The target is the cytochrome b5 heme-binding domain of nitrate reductase [NADPH] from Phytophthora infestans. Its binding site is a stretch of short helices and loops where hydrophobic side chains lie beside acidic and small polar ones.

Target sequence: LPLIFADEVAKHNSKKSCWFICRDLVYDATPFLDEHPGGATSILLCGGTDCTDEFESIHSTKAWQMLKKYCIGRCS

The starting design, a 90-residue minibinder: QHVLTPEELEELERAAREAGLTLASARIVREPGASEALVRIRFPGRRSDMQRMPAEEDEPPISILRRALARAAEKARKGEPPGARDVLLN

All structures here are predictions, and every outcome is a computed judgment of the modelled interface, not a measurement. Each round makes one or more substitutions in the binder and compares the result with the parent sequence, the best design up to that point.

What does R85K do in round 1? Binder R85 sits in a loop and only grazes target S57. The variant ranks higher and becomes the parent sequence. K85 now rests against S57, while binder L88 gains contact with target S42 and binder L89 with target I43. Lysine keeps the positive charge with a smaller head group, which may let the binder's tail settle closer to the target.

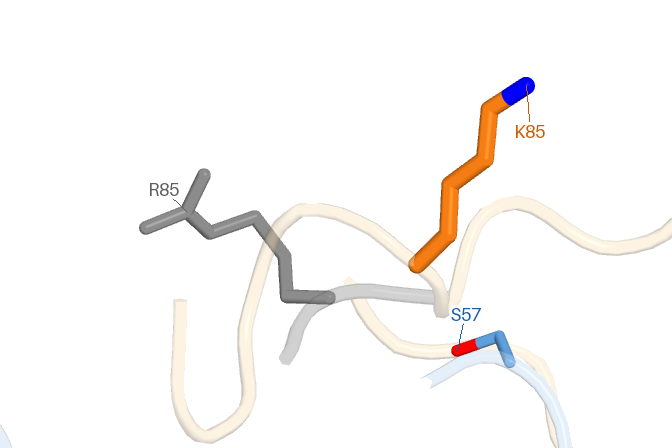
R85K beside target S57, with the old side chain in gray, the new one in orange and target residues in blue. The close-ups each come from a single predicted structure, whose polar contacts are dashed; the text counts only contacts that most of the models share.

Round 2 tries S25G: does it matter that binder S25, in the first strand, has no lasting contact with the target? The design ranks lower. Glycine makes no contact either, but binder R40 trades its hydrogen bond to the target's L45 backbone for one to D50, and binder R42 loses its links to target D50 and E54. Glycine is a poor strand former, so it may loosen the sheet carrying these arginines.

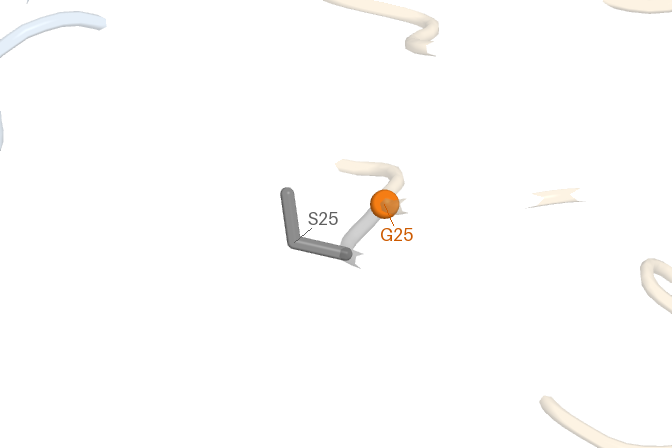
S25G, with no target residue near enough to draw.

How does R47K fare in round 3? Binder R47 lies in a loop at the fringe of target D53, E56 and S57. The ranking is essentially unchanged, and the parent sequence stays. K47 just brushes D53. Binder V87 gains packing against target S42 and E54 as binder L88 loses it, so these shifts may offset each other.

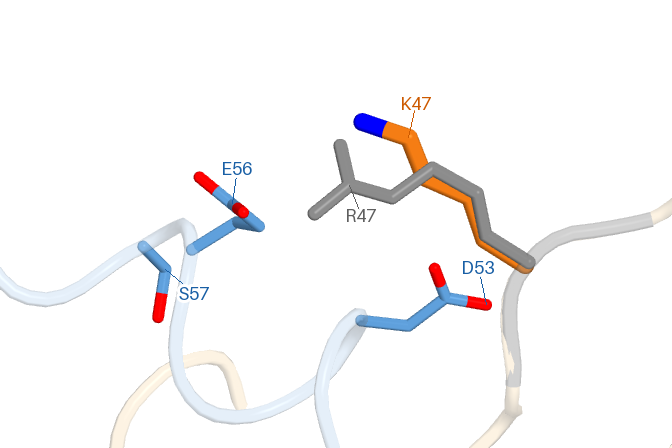
R47K near target D53, E56 and S57.

What if the same substitution comes with two others, as L4F/R47K/K75R in round 4? Binder L4, in a loop, and K75, in the second helix, lie off the interface, while R47 skims its acidic edge. This combination ranks lower. K47 settles against target D53, but binder V87 loses its backbone hydrogen bond to target S42 and binder L88 leaves target F55. Since R47K alone is neutral, the other substitutions or the combination are probably responsible.

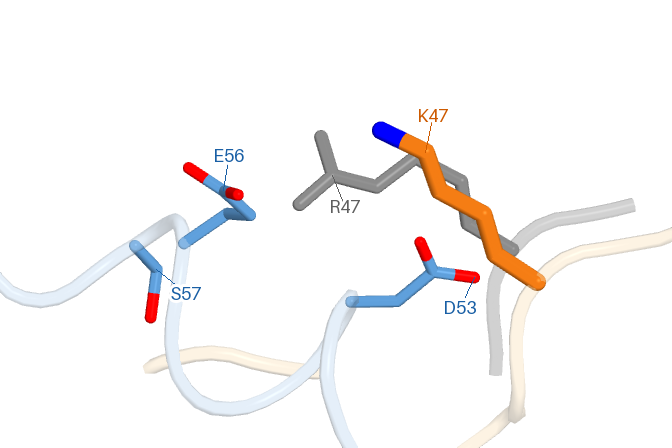
The R47K part of round 4, with target D53, E56 and S57.

What follows from A26F/R40A/S48I in round 5? Binder A26 has no regular partner. Binder R40, on the second strand, lies against target L45 and hydrogen-bonds to its backbone and to T49, while binder S48 hydrogen-bonds to target E54. The variant ranks far lower, and the binder cannot be placed reliably. Alanine and isoleucine cannot make those side-chain hydrogen bonds, a plausible cause, though no substitution is isolated.

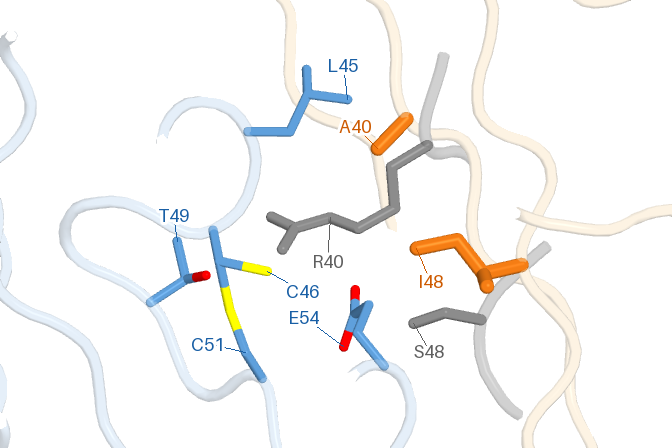
R40A and S48I with target L45, C46, T49, C51 and E54.

Round 6 brings R27Q: how does glutamine compare? Binder R27, on the first strand, lies along target L45 and hydrogen-bonds to the backbones of L45 and G47. With glutamine the design ranks lower. Q27 makes only glancing contact with target L45 and T49, and binder R40 and R42 lose bonds too. Binder Q1 picks up backbone hydrogen bonds in the same area, apparently without compensating. Arginine's reach and multiple donors seem better suited to these backbone oxygens.

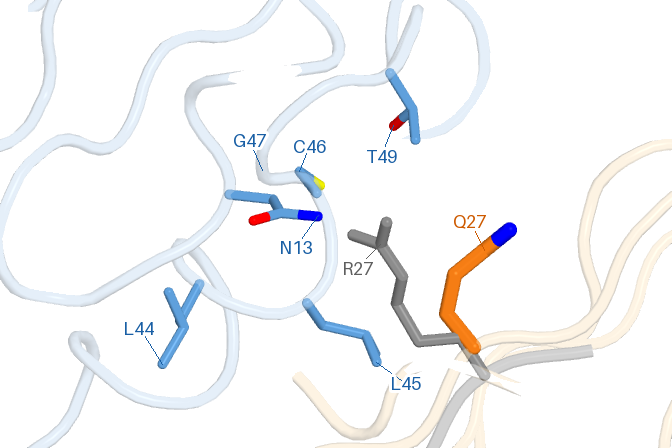
R27Q among target N13, L44, L45, C46, G47 and T49.

Where does S25R/R47G/S48P land in round 7? Of the old binder residues, S25 is free of the target, R47 is marginal and S48 hydrogen-bonds to target E54. It ranks far lower. R25 reaches target T49, G47 has no partner, and P48 leans on target D53 and E54 without the hydrogen bond. Binder R27 and R40 both lose their packing against target L45. Adjacent glycine and proline may reshape the loop and shift the sheet, although S25R could contribute.

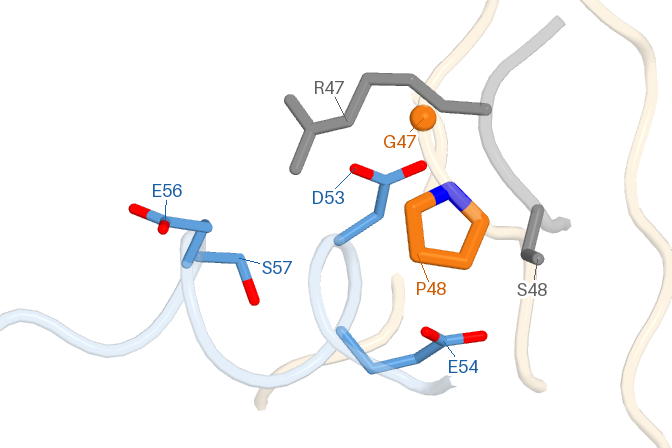
S48P and R47G beside target D53, E54, E56 and S57.

What happens with R27Y/L88Y/L89M in round 8? Binder R27 bonds to the target backbone. In the binder's tail, L88 contacts target S42, C46, E54 and F55, and L89 nestles among target F32, I43, F55 and I58. The result ranks lower. Y27 meets target T49 without arginine's hydrogen bonds, Y88 lies against target S42, E54 and I58, and M89 touches only target G39. Leaving the hydrophobic cluster and losing the R27 bonds are both likely costs.

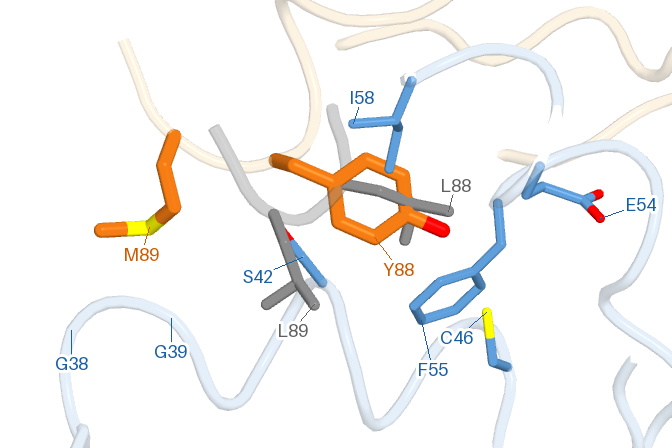
L88Y and L89M with target G38, G39, S42, C46, E54, F55 and I58.

How does the interface respond to V29H/K85S/L88Q in round 9? Binder V29, on the first strand, sits against target T41, L44 and L45; binder K85 meets target S57; and binder L88 covers the patch around target F55. The design ranks far lower, with no dependable arrangement of the complex. Putting polar groups in place of two hydrophobic contacts probably hurts, but the three effects cannot be separated.

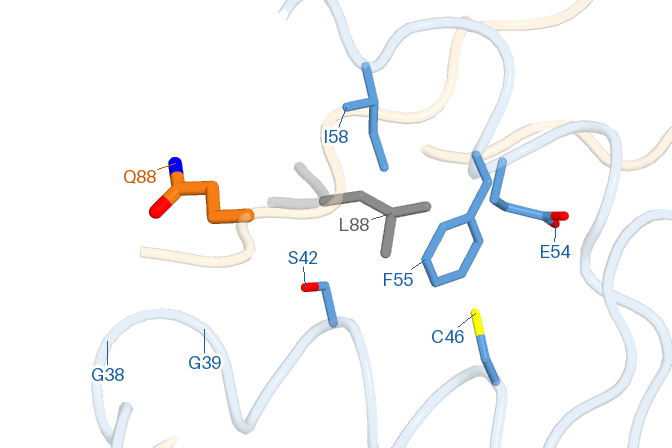
L88Q with target G38, G39, S42, C46, E54, F55 and I58.

What about I28L/L38I/L89Y in round 10? Binder I28 grazes target L45, binder L38 on the second strand contacts target T41 and S42, and binder L89 occupies the hydrophobic cluster. This set ranks far lower and gives no trustworthy binding position. Shape may be the issue: isoleucine branches closer to the backbone than leucine, and tyrosine adds a rigid ring and a hydroxyl.

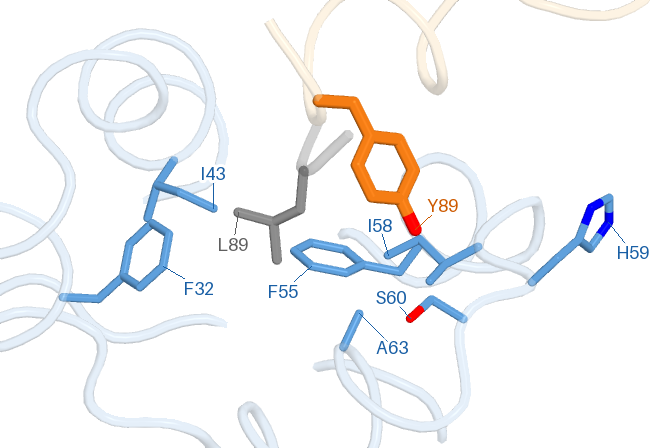
L89Y among target F32, I43, F55, I58, H59, S60 and A63.

Does G83S alter anything in round 11? Binder G83 lies in the loop leading to the tail, with no consistent target partner. The variant ranks lower. S83 has no partner either, yet binder R40 loses its bond to the target's L45 backbone, and binder R42 lets go of target D50 and E54. Any effect appears indirect, and contacts at position 83 do not explain it.

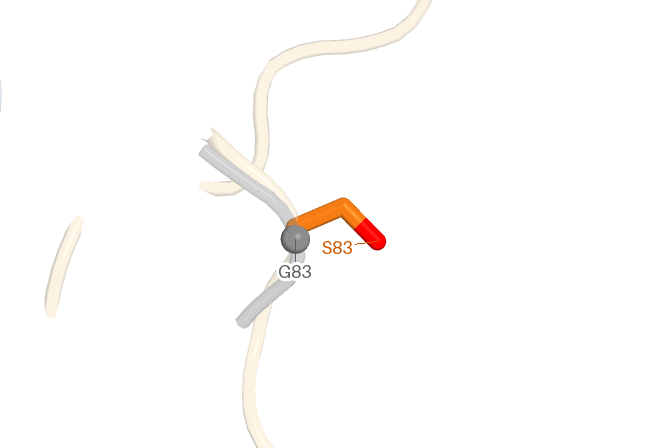
G83S, with no target residue within drawing distance.

Round 12 introduces Q1S/V87Q/L88M: what is the effect? Binder Q1 brushes target N13 and L44, the backbone of binder V87 hydrogen-bonds to target S42, and binder L88 contacts target S42, C46, E54 and F55. The design ranks lower than the parent sequence. M88 keeps leucine's partners and S1 stays peripheral, but Q87 loses the hydrogen bond. Binder L89 also leaves target I43, and binder R40 loses its bond to target L45, suggesting a less favorable seating of tail and sheet.

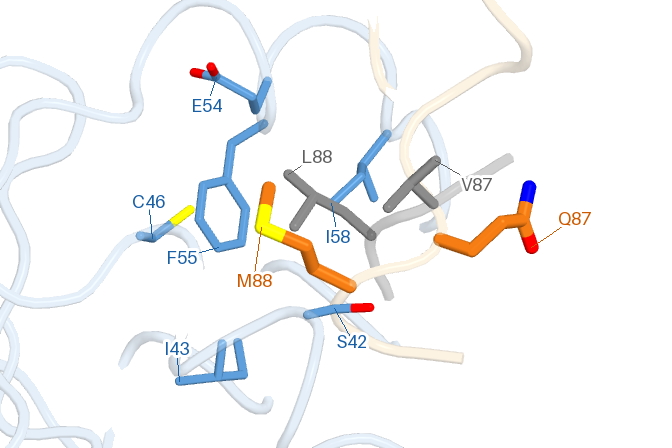
L88M and V87Q with target S42, I43, C46, E54, F55 and I58.

What does S48N bring in round 13? Binder S48, in a loop, touches target E54 and hydrogen-bonds to it. Asparagine ranks lower. It keeps both interactions, but binder R42 moves its salt bridge from target E54 to D53, and binder R40 switches its backbone bond from target L45 to D50. The larger side chain may displace the neighboring arginines even while preserving its own contacts.

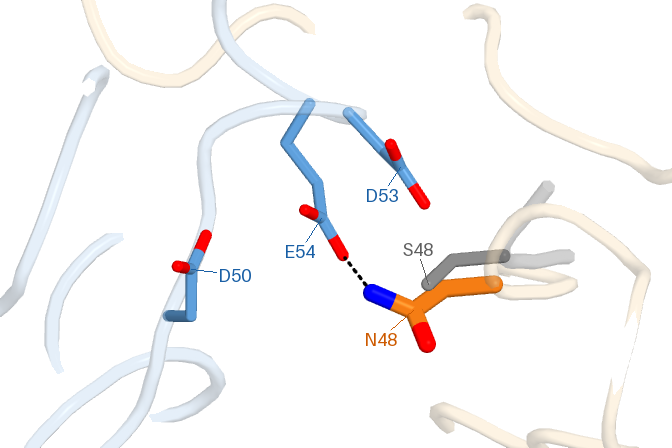
S48N near target D50, D53 and E54.

How does S35R/R47K/D58G compare in round 14? All three are binder loop positions, and only R47 approaches the target, around D53, E56 and S57. The variant ranks slightly higher and becomes the parent sequence. R35 and G58 stay off the interface, K47 skims target D53, and binder V87 loses its hydrogen bond to target S42. The contacts do not explain the gain, though a more positive binder might suit this acidic site.

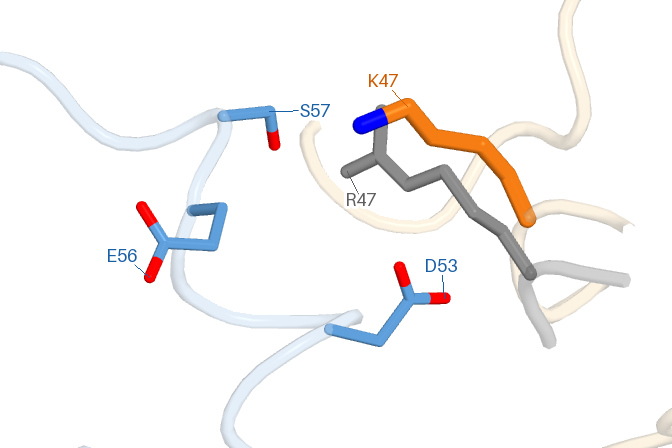
The R47K part of round 14, with target D53, E56 and S57.

What comes of R42K/M50R/L88V in round 15? Binder R42 bonds to the target's D50 backbone and pairs with E54. Binder M50, on the third strand, lies against target L45 and E54, and binder L88 contacts target S42, E54, F55 and I58. The design ranks about level and is not kept. K42 pairs with target D53, while R50 retains methionine's packing and adds a salt bridge to target E54 and a bond to the S42 backbone. V88 shifts toward target G39, and binder E31 loses its salt bridge to target K15, so gains and losses plausibly cancel.

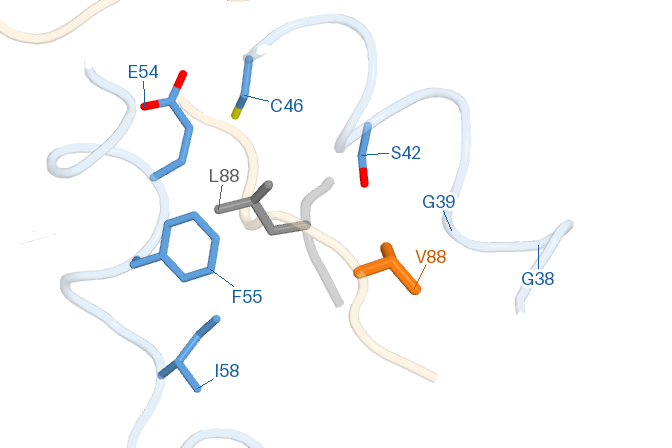
L88V with target G38, G39, S42, C46, E54, F55 and I58.

And L21F/Q51L/G83S in round 16? Binder L21 and G83 sit in loops and Q51 in the third strand, none in sustained contact with the target. This variant ranks higher and is carried forward. The new residues also stay clear, but binder Q1, R27 and R40 gain hydrogen bonds to the backbones of target N13, L44 and D50, respectively, as binder R42 loses its links. G83S alone ranks lower in an earlier parent sequence, so the other two substitutions or the changed background probably matter, perhaps through packing within the binder.

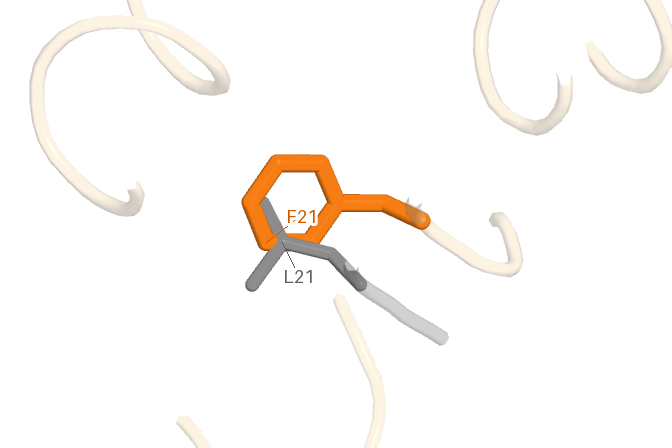
L21F, with no target residue close enough to show.

Where does V39Y/M50Y/K85S place in round 17? Binder V39 and K85 lightly touch target L45 and S57, respectively, while binder M50 rests on target L45 and E54. It ranks far lower, and the prediction settles on no convincing complex. Two bulky tyrosines in the sheet may crowd the fold or the interface, although K85S cannot be ruled out.

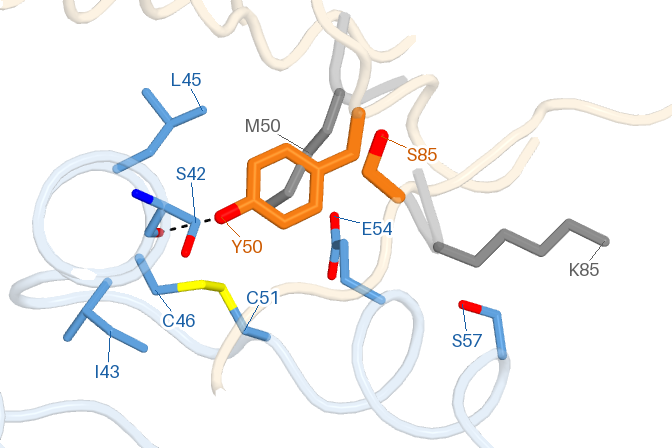
M50Y and K85S with target S42, I43, L45, C46, C51, E54 and S57.

What does L4F/P44E/K78A do in round 18? Binder L4 and P44 are in loops and K78 is in the second helix, all without a regular target partner. The ranking hardly moves, so the parent sequence is retained. No contacts are gained or lost, which suggests that the interface tolerates this combination.

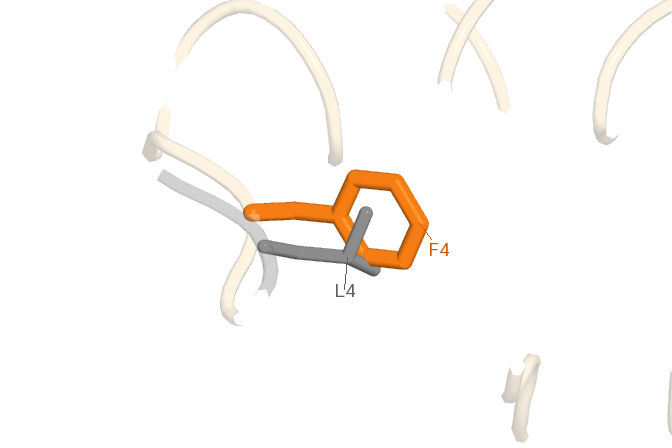
L4F, with no target residue near enough to appear.

How does Q1T/V29Y/R40V turn out in round 19? Binder Q1 bonds to the target's N13 backbone, and binder V29 fits against target T41, L44 and L45. Binder R40 links target L45, T49 and D50 and forms a salt bridge with E54. The design ranks far lower, leaving its placement uncertain. Valine cannot reproduce arginine's polar network, and tyrosine may be too large at position 29, but neither is tested alone.

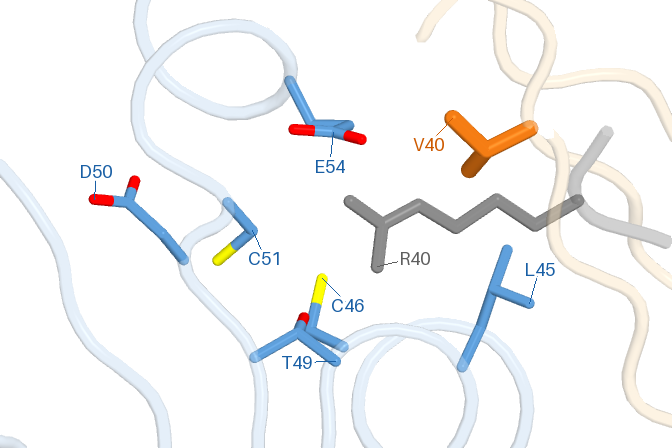
R40V with target L45, C46, T49, D50, C51 and E54.

The best design overall comes from round 16 and carries L21F/S35R/R47K/Q51L/D58G/G83S/R85K. It ranks far higher than the starting design, and its interface is predicted with moderate confidence.

Its sequence: QHVLTPEELEELERAAREAGFTLASARIVREPGAREALVRIRFPGRKSDMLRMPAEEGEPPISILRRALARAAEKARKGEPPSAKDVLLN

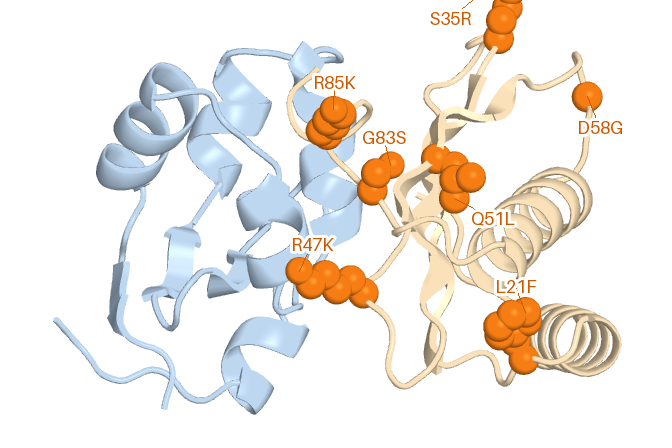
The whole final complex, with the target in pale blue, the binder in pale orange and side chains that differ from the start as orange spheres.

The predictions favor a binder that surrounds target L45 with nonpolar packing and donates hydrogen bonds to the nearby backbone. Arginines at binder positions 27 and 40 do both, with R40 also pairing with target E54. Nonaromatic hydrophobic side chains at binder V29, L38 and M50 complete this surface, though arginine at 50 is tolerated in one combination. At the edges, the models favor a small donor, binder S48, beside target E54, and retain an acidic binder E31 opposite target K15. Lysine ranks above arginine at binder position 85, while either serves at 47.

The binder's tail supplies a second anchor, with L88 against target F55 and I58 and L89 among target F32, I43, F55 and M66. No tested set replacing either leucine ranks higher. The predictions argue against shortening the two central arginines, putting rings or glutamine into the hydrophobic contact positions, or placing glycine in the first strand. Much of this evidence comes from grouped substitutions, so it supports the overall pattern more firmly than any single rule. What they favor is keeping the central side chains and varying the residues at the rim of the interface and outside it.